Student: The target is a 3-hydroxyacyl-ACP dehydratase from Streptomycetaceae. Its site combines an exposed strand edge, a largely hydrophobic helical surface and an acidic patch.

Target sequence: MPEARRRAAPLDAVDDIVQVSDSEITATKSVHAGDPYLEGHYPDFTIYPGVFIMESVNQTVDAYVARTFGADRIADLTTVTSARFTSPVLPGDTLQVSCKLVVQGDDLAVDANCRNALGEAAARLKLVYRITDGGIR

The starting design, a 68-residue minibinder: MEEYESYLEVSTDYGKYRLGARREDGKILIKMKPEDSDFDSDDAIEAWIDADNYREALLKFLREYFGI

Backbone model:
Amino acid sequence: MPEARRRAAPLDAVDDIVQVSDSEITATKSVHAGDPYLEGHYPDFTIYPGVFIMESVNQTVDAYVARTFGADRIADLTTVTSARFTSPVLPGDTLQVSCKLVVQGDDLAVDANCRNALGEAAARLKLVYRITDGGIR
Amino acid sequence: MEEYESYLEVSTDYGKYRLGARREDGKILIKMKPEDSDFDSDDAIEAWIDADNYREALLKFLREYFGI
Repeated sequence: MPEARRRAAPLDAVDDIVQVSDSEITATKSVHAGDPYLEGHYPDFTIYPGVFIMESVNQTVDAYVARTFGADRIADLTTVTSARFTSPVLPGDTLQVSCKLVVQGDDLAVDANCRNALGEAAARLKLVYRITDGGIR
Repeated sequence: MEEYESYLEVSTDYGKYRLGARREDGKILIKMKPEDSDFDSDDAIEAWIDADNYREALLKFLREYFGI
């Protein structure tokens, strides 16, 4: 197949889904110093950046939407209502992403509570997604 | 003055902003403006981002301009 553009390895921001229900989903991500995406795009980082935590939330929400509405459905991020980043997530740590989700028509409101392995708050994100059947754009 | 294909609203301690994204010249153009102004106003900012899709481009933009 022809390849129009190739980047470094894609960010694999979720390792495991550890709990899922109609209104909640929890995921984990083990953070590594040698993460290929970090080396390819952000070689100087010594912490897991806030936008990577946000992408961990995005991929957790992707998993919820696929399981709840079907594999052809995607979640388009449309609103960052609130984003607060507090304790750092260091290489060797594990990020836990706990999302509470409310479906309102085609909108999905998400309150994400992200913690490090010590249980300290790393981020609190309030996001809104639009659920669509479109492809990646 | 072109339409955008993807939008993101961001609330900060300093106000609300709207971002619009579209493909342009092999890159993704992102424009950001305060909520109550127009994308073609003098207080809008723009960046051309190397990314495969709009979500990736918006995250790169947020990292660059909001430091997260």

How do they fit together?

Tutor: The structures and changes in binding are all computed predictions, with nothing measured in a lab. The binder's first strand pairs with target T78 and V80, its helix lies against the target's helical surface, and its terminal I68 reaches target G50, V51 and F85.

Student: What does Y54E do in the binder's helix?

Tutor: Y54 rests against target R137, and their backbones share a hydrogen bond. The variant ranks far worse than the start and cannot be placed reliably. Glutamate beside arginine looks attractive, so the contacts don't explain this.

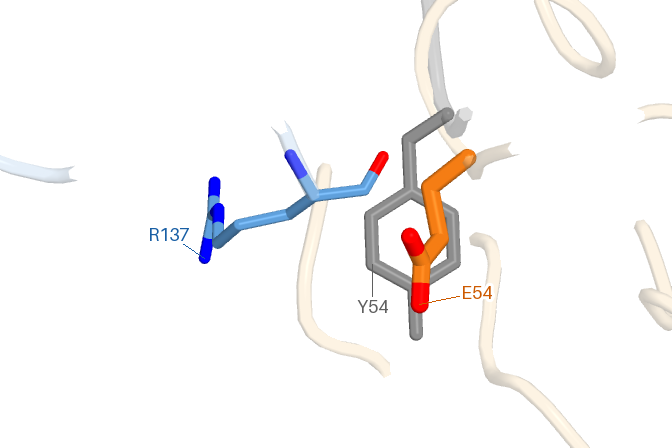
Y54E overlaid on the earlier pose near target R137, with the old side chain gray, the new one orange and target residues blue. In every panel, a dashed line is a polar contact in that particular model; the discussion ignores those that don't recur across predictions.

Student: And R23I+K60R?

Tutor: R23, in the binder's second strand, grazes target R137, while helix residue K60 brushes target Y37, H41 and Y42. The pair scores far below the start. No dependable complex emerges, and either substitution could be responsible.

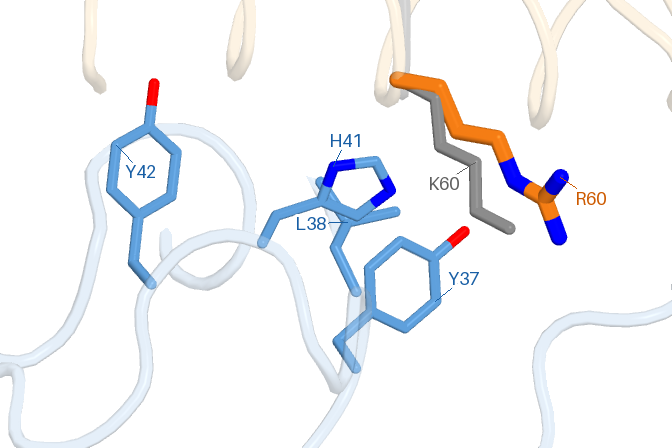
K60R with target Y37, L38, H41 and Y42.

Student: What about R55K?

Tutor: The binder's R55 forms salt bridges from the helix to target E55 and D62 and lies against N58. Lysine ranks far worse, leaving the binder's position uncertain. Charge alone seems insufficient: arginine's longer reach and broad guanidinium group probably let it span both acids.

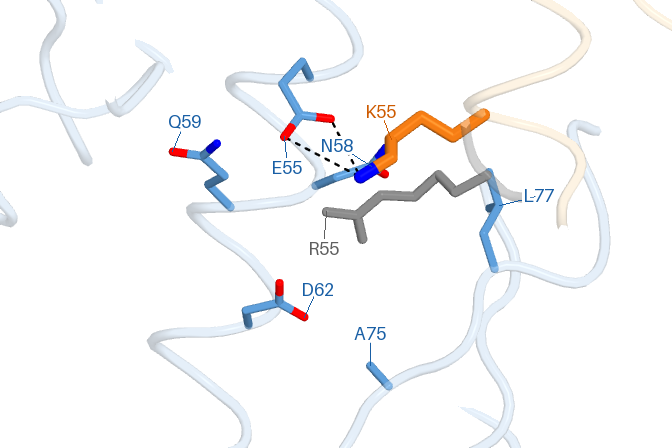
R55K with target E55, N58 and D62.

Student: How does Y54E+R63E fare?

Tutor: Y54 contacts target R137, and R63, further along the binder's helix, leans on target Y42, P49 and V51. This scores far below the start, with no trustworthy placement. Y54E does that alone, so we learn little about R63E.

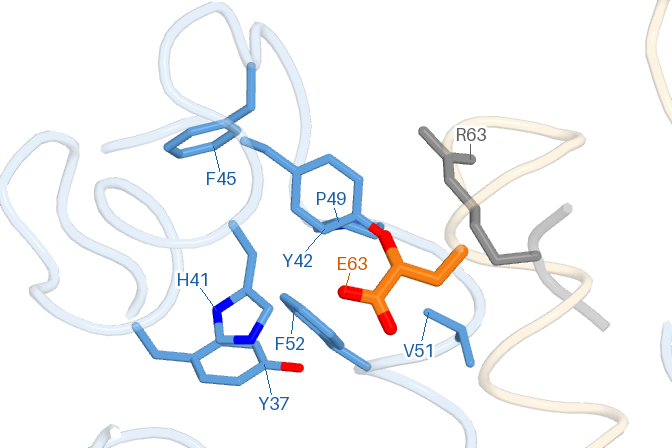
R63E with target Y42, P49 and V51.

Student: And D52E+R55D?

Tutor: Binder loop residue D52 only skims target R7 and R137, whereas R55 bridges the acidic patch. The variant ranks far worse, and its docking is unresolved. A short acid facing target E55 and D62 is the likelier cause, though it isn't isolated.

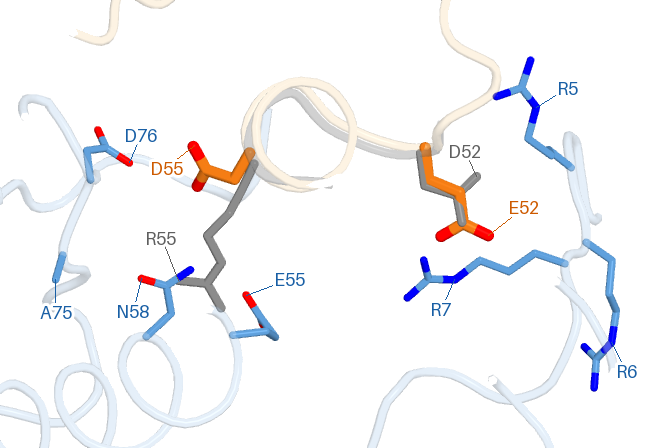
D52E+R55D overlaid on the earlier pose near target R7, E55 and N58.

Student: What happens with E9S+R63H?

Tutor: The binder's E9 pairs through its backbone with target T78 and V80 and touches T79; R63 meets target Y42, P49 and V51. This variant ranks better and becomes the running best. Serine preserves the strand contacts, and histidine stays against target Y42 and V51. A compact ring may suit that hydrophobic patch better than a long, charged chain, but the credit could belong to either substitution.

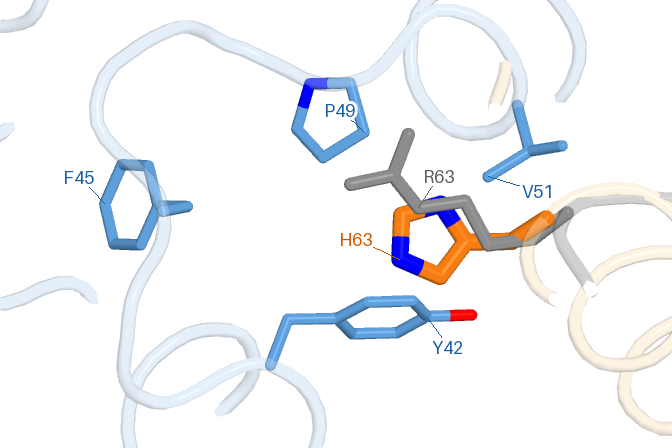
R63H with target Y42, P49 and V51.

Student: From there, what does D52T+L59K do?

Tutor: Binder D52 now grazes target R6, and L59, in mid-helix, nestles against target V51, M54 and E55. The result is far below the running best, without a credible pose. Burying lysine's charge against valine and methionine is plausibly costly, although D52T may contribute.

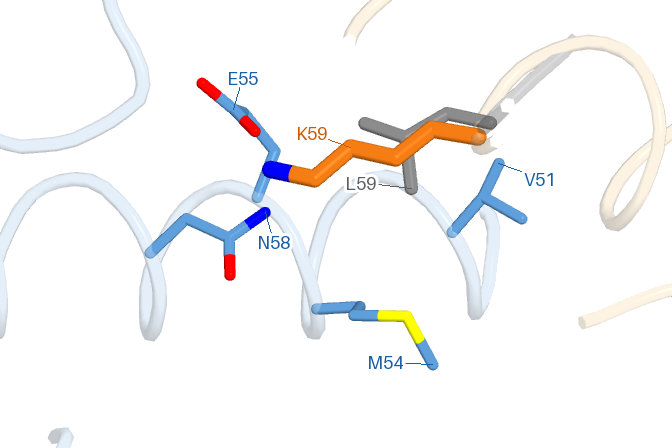
L59K overlaid on the earlier pose near target V51, M54 and E55.

Student: And K60L?

Tutor: In the running best, K60 touches target H41 and hydrogen-bonds to it. Leucine scores above that design and is carried forward. It settles against target Y42, while binder D52 gains a salt bridge to target R7 and binder E56 meets target Y37. This aromatic rim seems to favor hydrophobic contact over lysine's hydrogen bond.

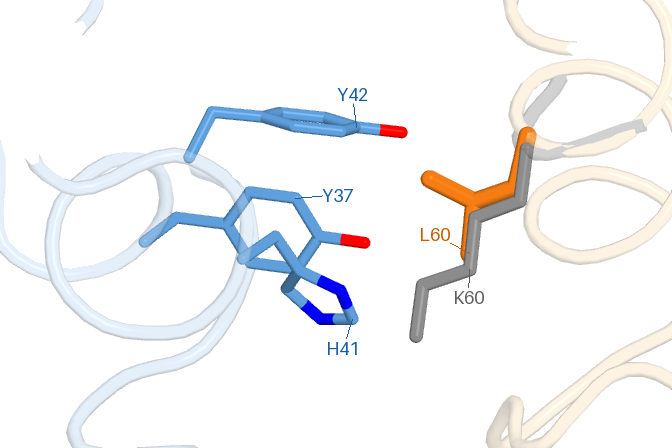
K60L with target Y37, H41 and Y42.

Student: What about E5V, in the first strand?

Tutor: The binder's E5 makes a backbone hydrogen bond to target R137. Valine ranks far worse. That bond disappears, and target I136 now meets binder V5 and Y54 instead of N53. The target's tail apparently rearranges, and the added hydrophobic contact does not compensate.

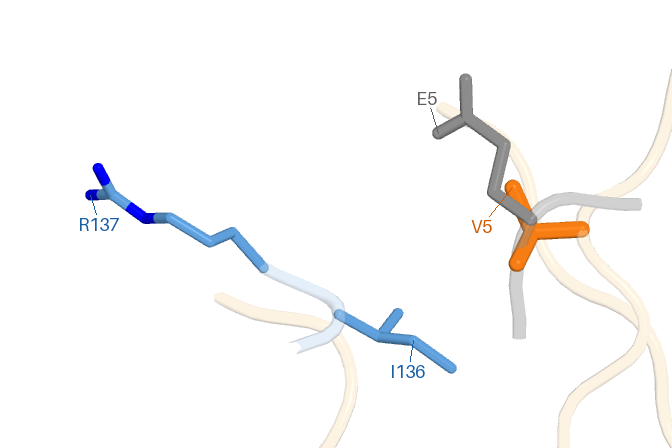
E5V with target I136 and R137.

Student: How does Y54D+I68R compare?

Tutor: Y54 holds target R137; I68 bonds to the backbone of target G50 and V51 and tucks against V51 and F85. The variant falls far below the running best. Binder R68 keeps the backbone bonds and target F85 but loses the packing with V51. Binder D54 has no lasting contact, and E5 and N53 release the target's tail. Losses at either place could explain the drop.

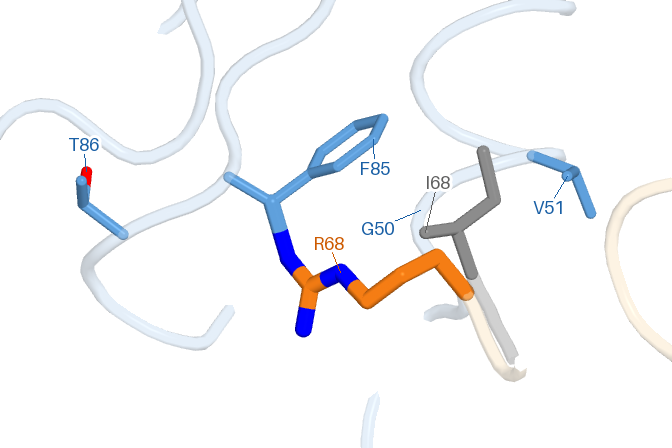
I68R with target G50, V51 and F85.

Student: And Y54W+I68S?

Tutor: These replace the same binder residues, at target R137 and at target G50, V51 and F85. The pair also ranks far worse, with no reliable arrangement. Serine may be too small and polar for that hydrophobic spot, or tryptophan too bulky beside the tail.

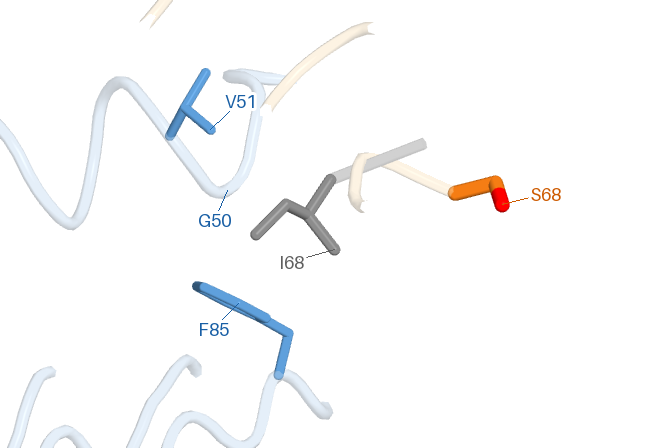
I68S overlaid on the earlier pose near target G50, V51 and F85.

Student: What does S9T+L62V give?

Tutor: Binder S9 pairs with target T78 and V80, and helix residue L62 lightly brushes target V51. This ranks worse than the running best. Yet threonine keeps the pairing and valine makes fuller contact with target V51, so the contacts offer no clear reason.

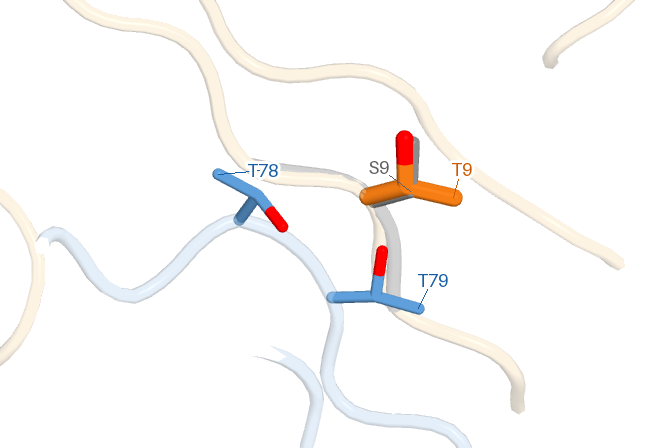
S9T with target T78 and T79.

Student: And D50Q?

Tutor: D50, in a binder loop, forms a salt bridge with target R5. The variant scores about level with the running best and isn't kept. Glutamine merely skims target R7, suggesting that this bridge adds little, as is common for charges exposed to water.

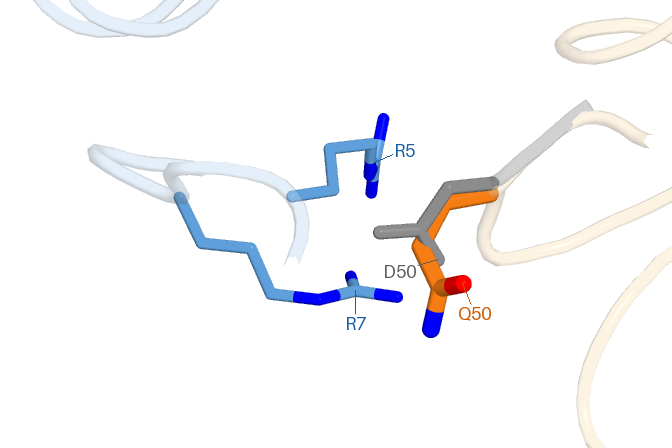
D50Q with target R5 and R7.

Student: What about E64D?

Tutor: E64, on the binder's helix, has no consistent partner on the target. The ranking is essentially unchanged, and E64 stays. Aspartate just grazes target Y42, so shortening this acid probably disturbs little.

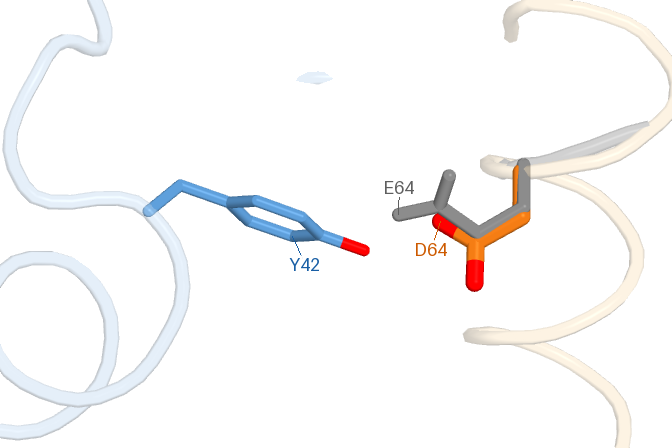
E64D with target Y42.

Student: How does I30V+E56M do?

Tutor: I30, in the binder's third strand, makes no sustained target contact; helix residue E56 touches target Y37 and hydrogen-bonds to it. The variant ranks better, and both substitutions join the running best. V30 still has no regular partner, while M56 lies against target Y37 and E55. Binder R55 gains a hydrogen bond to target A75's backbone and binder L60 reaches target F52, though binder L59 loses target V51. Methionine plausibly helps by covering the aromatic ring and removing an acid near target E55, but I30V could also matter through the fold.

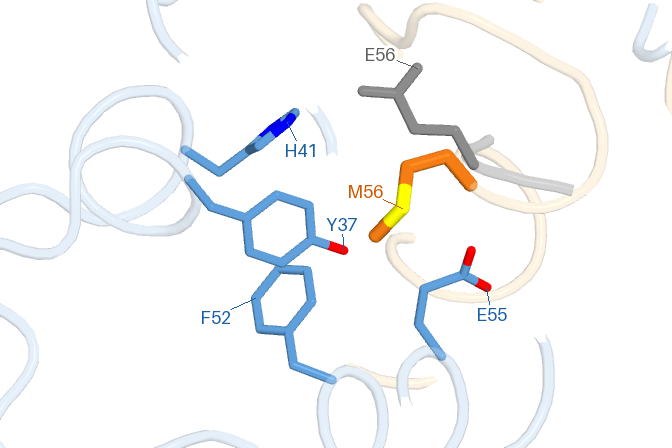
E56M with target Y37, F52 and E55.

Student: What happens with R55E?

Tutor: Binder R55 now engages target E55, D62, N58 and A75. Glutamate scores far below the running best. It hydrogen-bonds to target N58, but loses the salt bridges and sits near the like charge of target E55. Binder E5, N53 and Y54 also lose interactions with the tail. Trading attraction for repulsion is the likely cause.

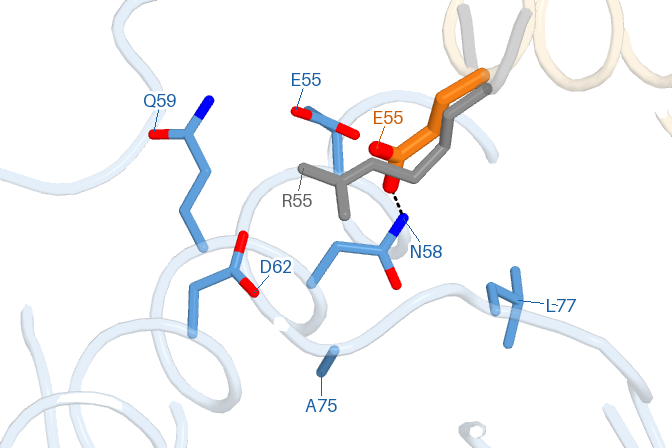
R55E with target E55, N58, D62 and A75.

Student: And L8F+L59F?

Tutor: The binder's L8 lies along the target strand from L77 to V80, and L59 touches target M54 and E55. Together the substitutions rank far worse. F8 retains only target L77 and V80; F59 spreads onto target V51, N58 and L77, and binder R55 loses its bond to target A75. One or both rings may be too bulky to let the binder seat as before.

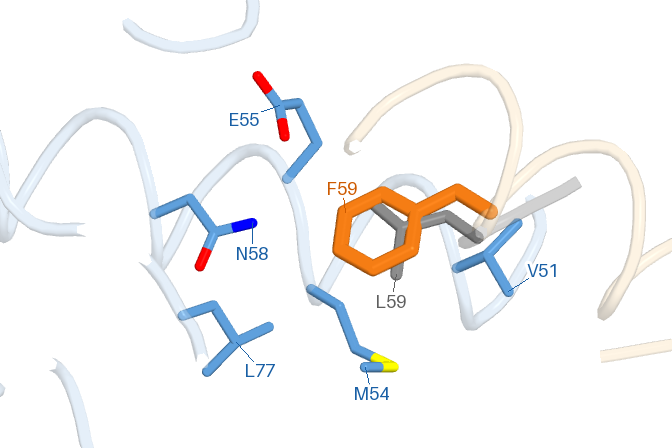
L59F with target V51, M54, E55, N58 and L77.

Student: What about D13P+R55E?

Tutor: Binder loop residue D13 forms a salt bridge with target R84, and R55 holds the acidic patch. The pair lands far below the running best, with no convincing pose. R55E is already damaging alone, so proline's effect is unknown.

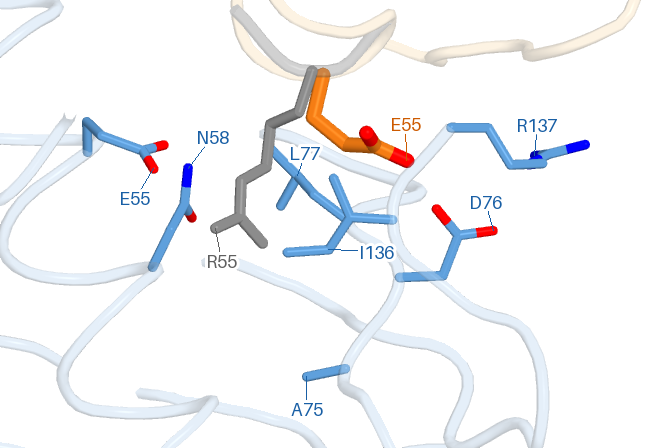
R55E overlaid on the earlier pose near target E55, N58 and A75.

Student: And S11M+Y54L?

Tutor: Binder S11 pairs with the backbone of target V80, while Y54 holds target R137. This ranks about the same and isn't adopted. M11 keeps the pairing and adds contact with target T81; L54 has no stable contact, and binder N53 leaves target I136. Either a gain on the strand offsets a loss at the tail, or those tail contacts are dispensable.

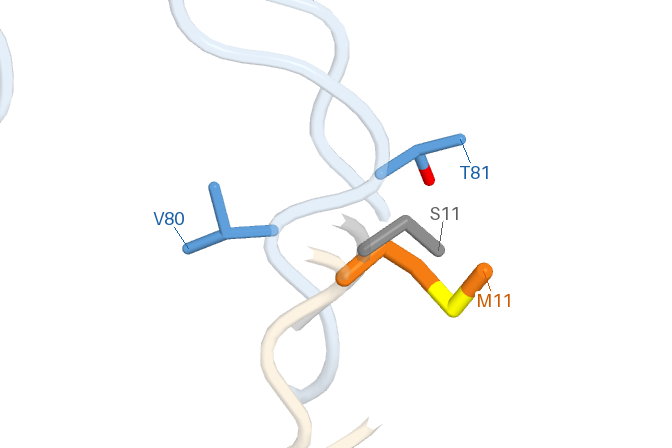
S11M with target V80 and T81.

Student: Which design is best overall?

Tutor: The one carrying E9S+I30V+E56M+K60L+R63H. It ranks far better than the start, with a confidently predicted interface.

Its sequence: MEEYESYLSVSTDYGKYRLGARREDGKILVKMKPEDSDFDSDDAIEAWIDADNYRMALLLFLHEYFGI

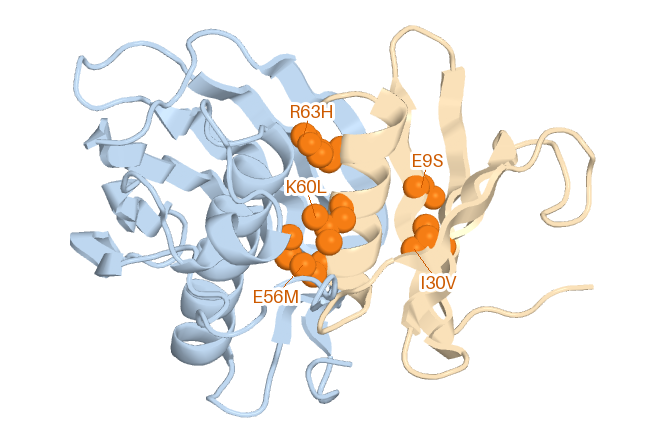
The whole final complex, with the target pale blue, the binder pale orange and side chains that differ from the start as orange spheres.

Student: So what does this target want from a binder?

Tutor: The predictions favor a binder strand at positions 8 to 11 running along target L77 to V80, paired through the backbone, with leucine at 8 and serine serving well at 9. Most clearly, they favor arginine at binder position 55, bridging target E55 and D62.

On the same helix, they favor mostly hydrophobic side chains of moderate size: M56, L59, L60 and H63, covering target Y37, Y42, V51, F52 and M54. At the edges, binder I68 fits against target V51 and F85, and binder E5 holds target R137. Binder positions 50 and 64 appear more tolerant.

Within the binder, the predictions argue against lysine or an acid at 55, an acid at 54 and valine at 5. Less certainly, because the substitutions come in pairs, they also disfavor charge at 59, aromatic bulk at 8 or 59, and polar side chains at 68.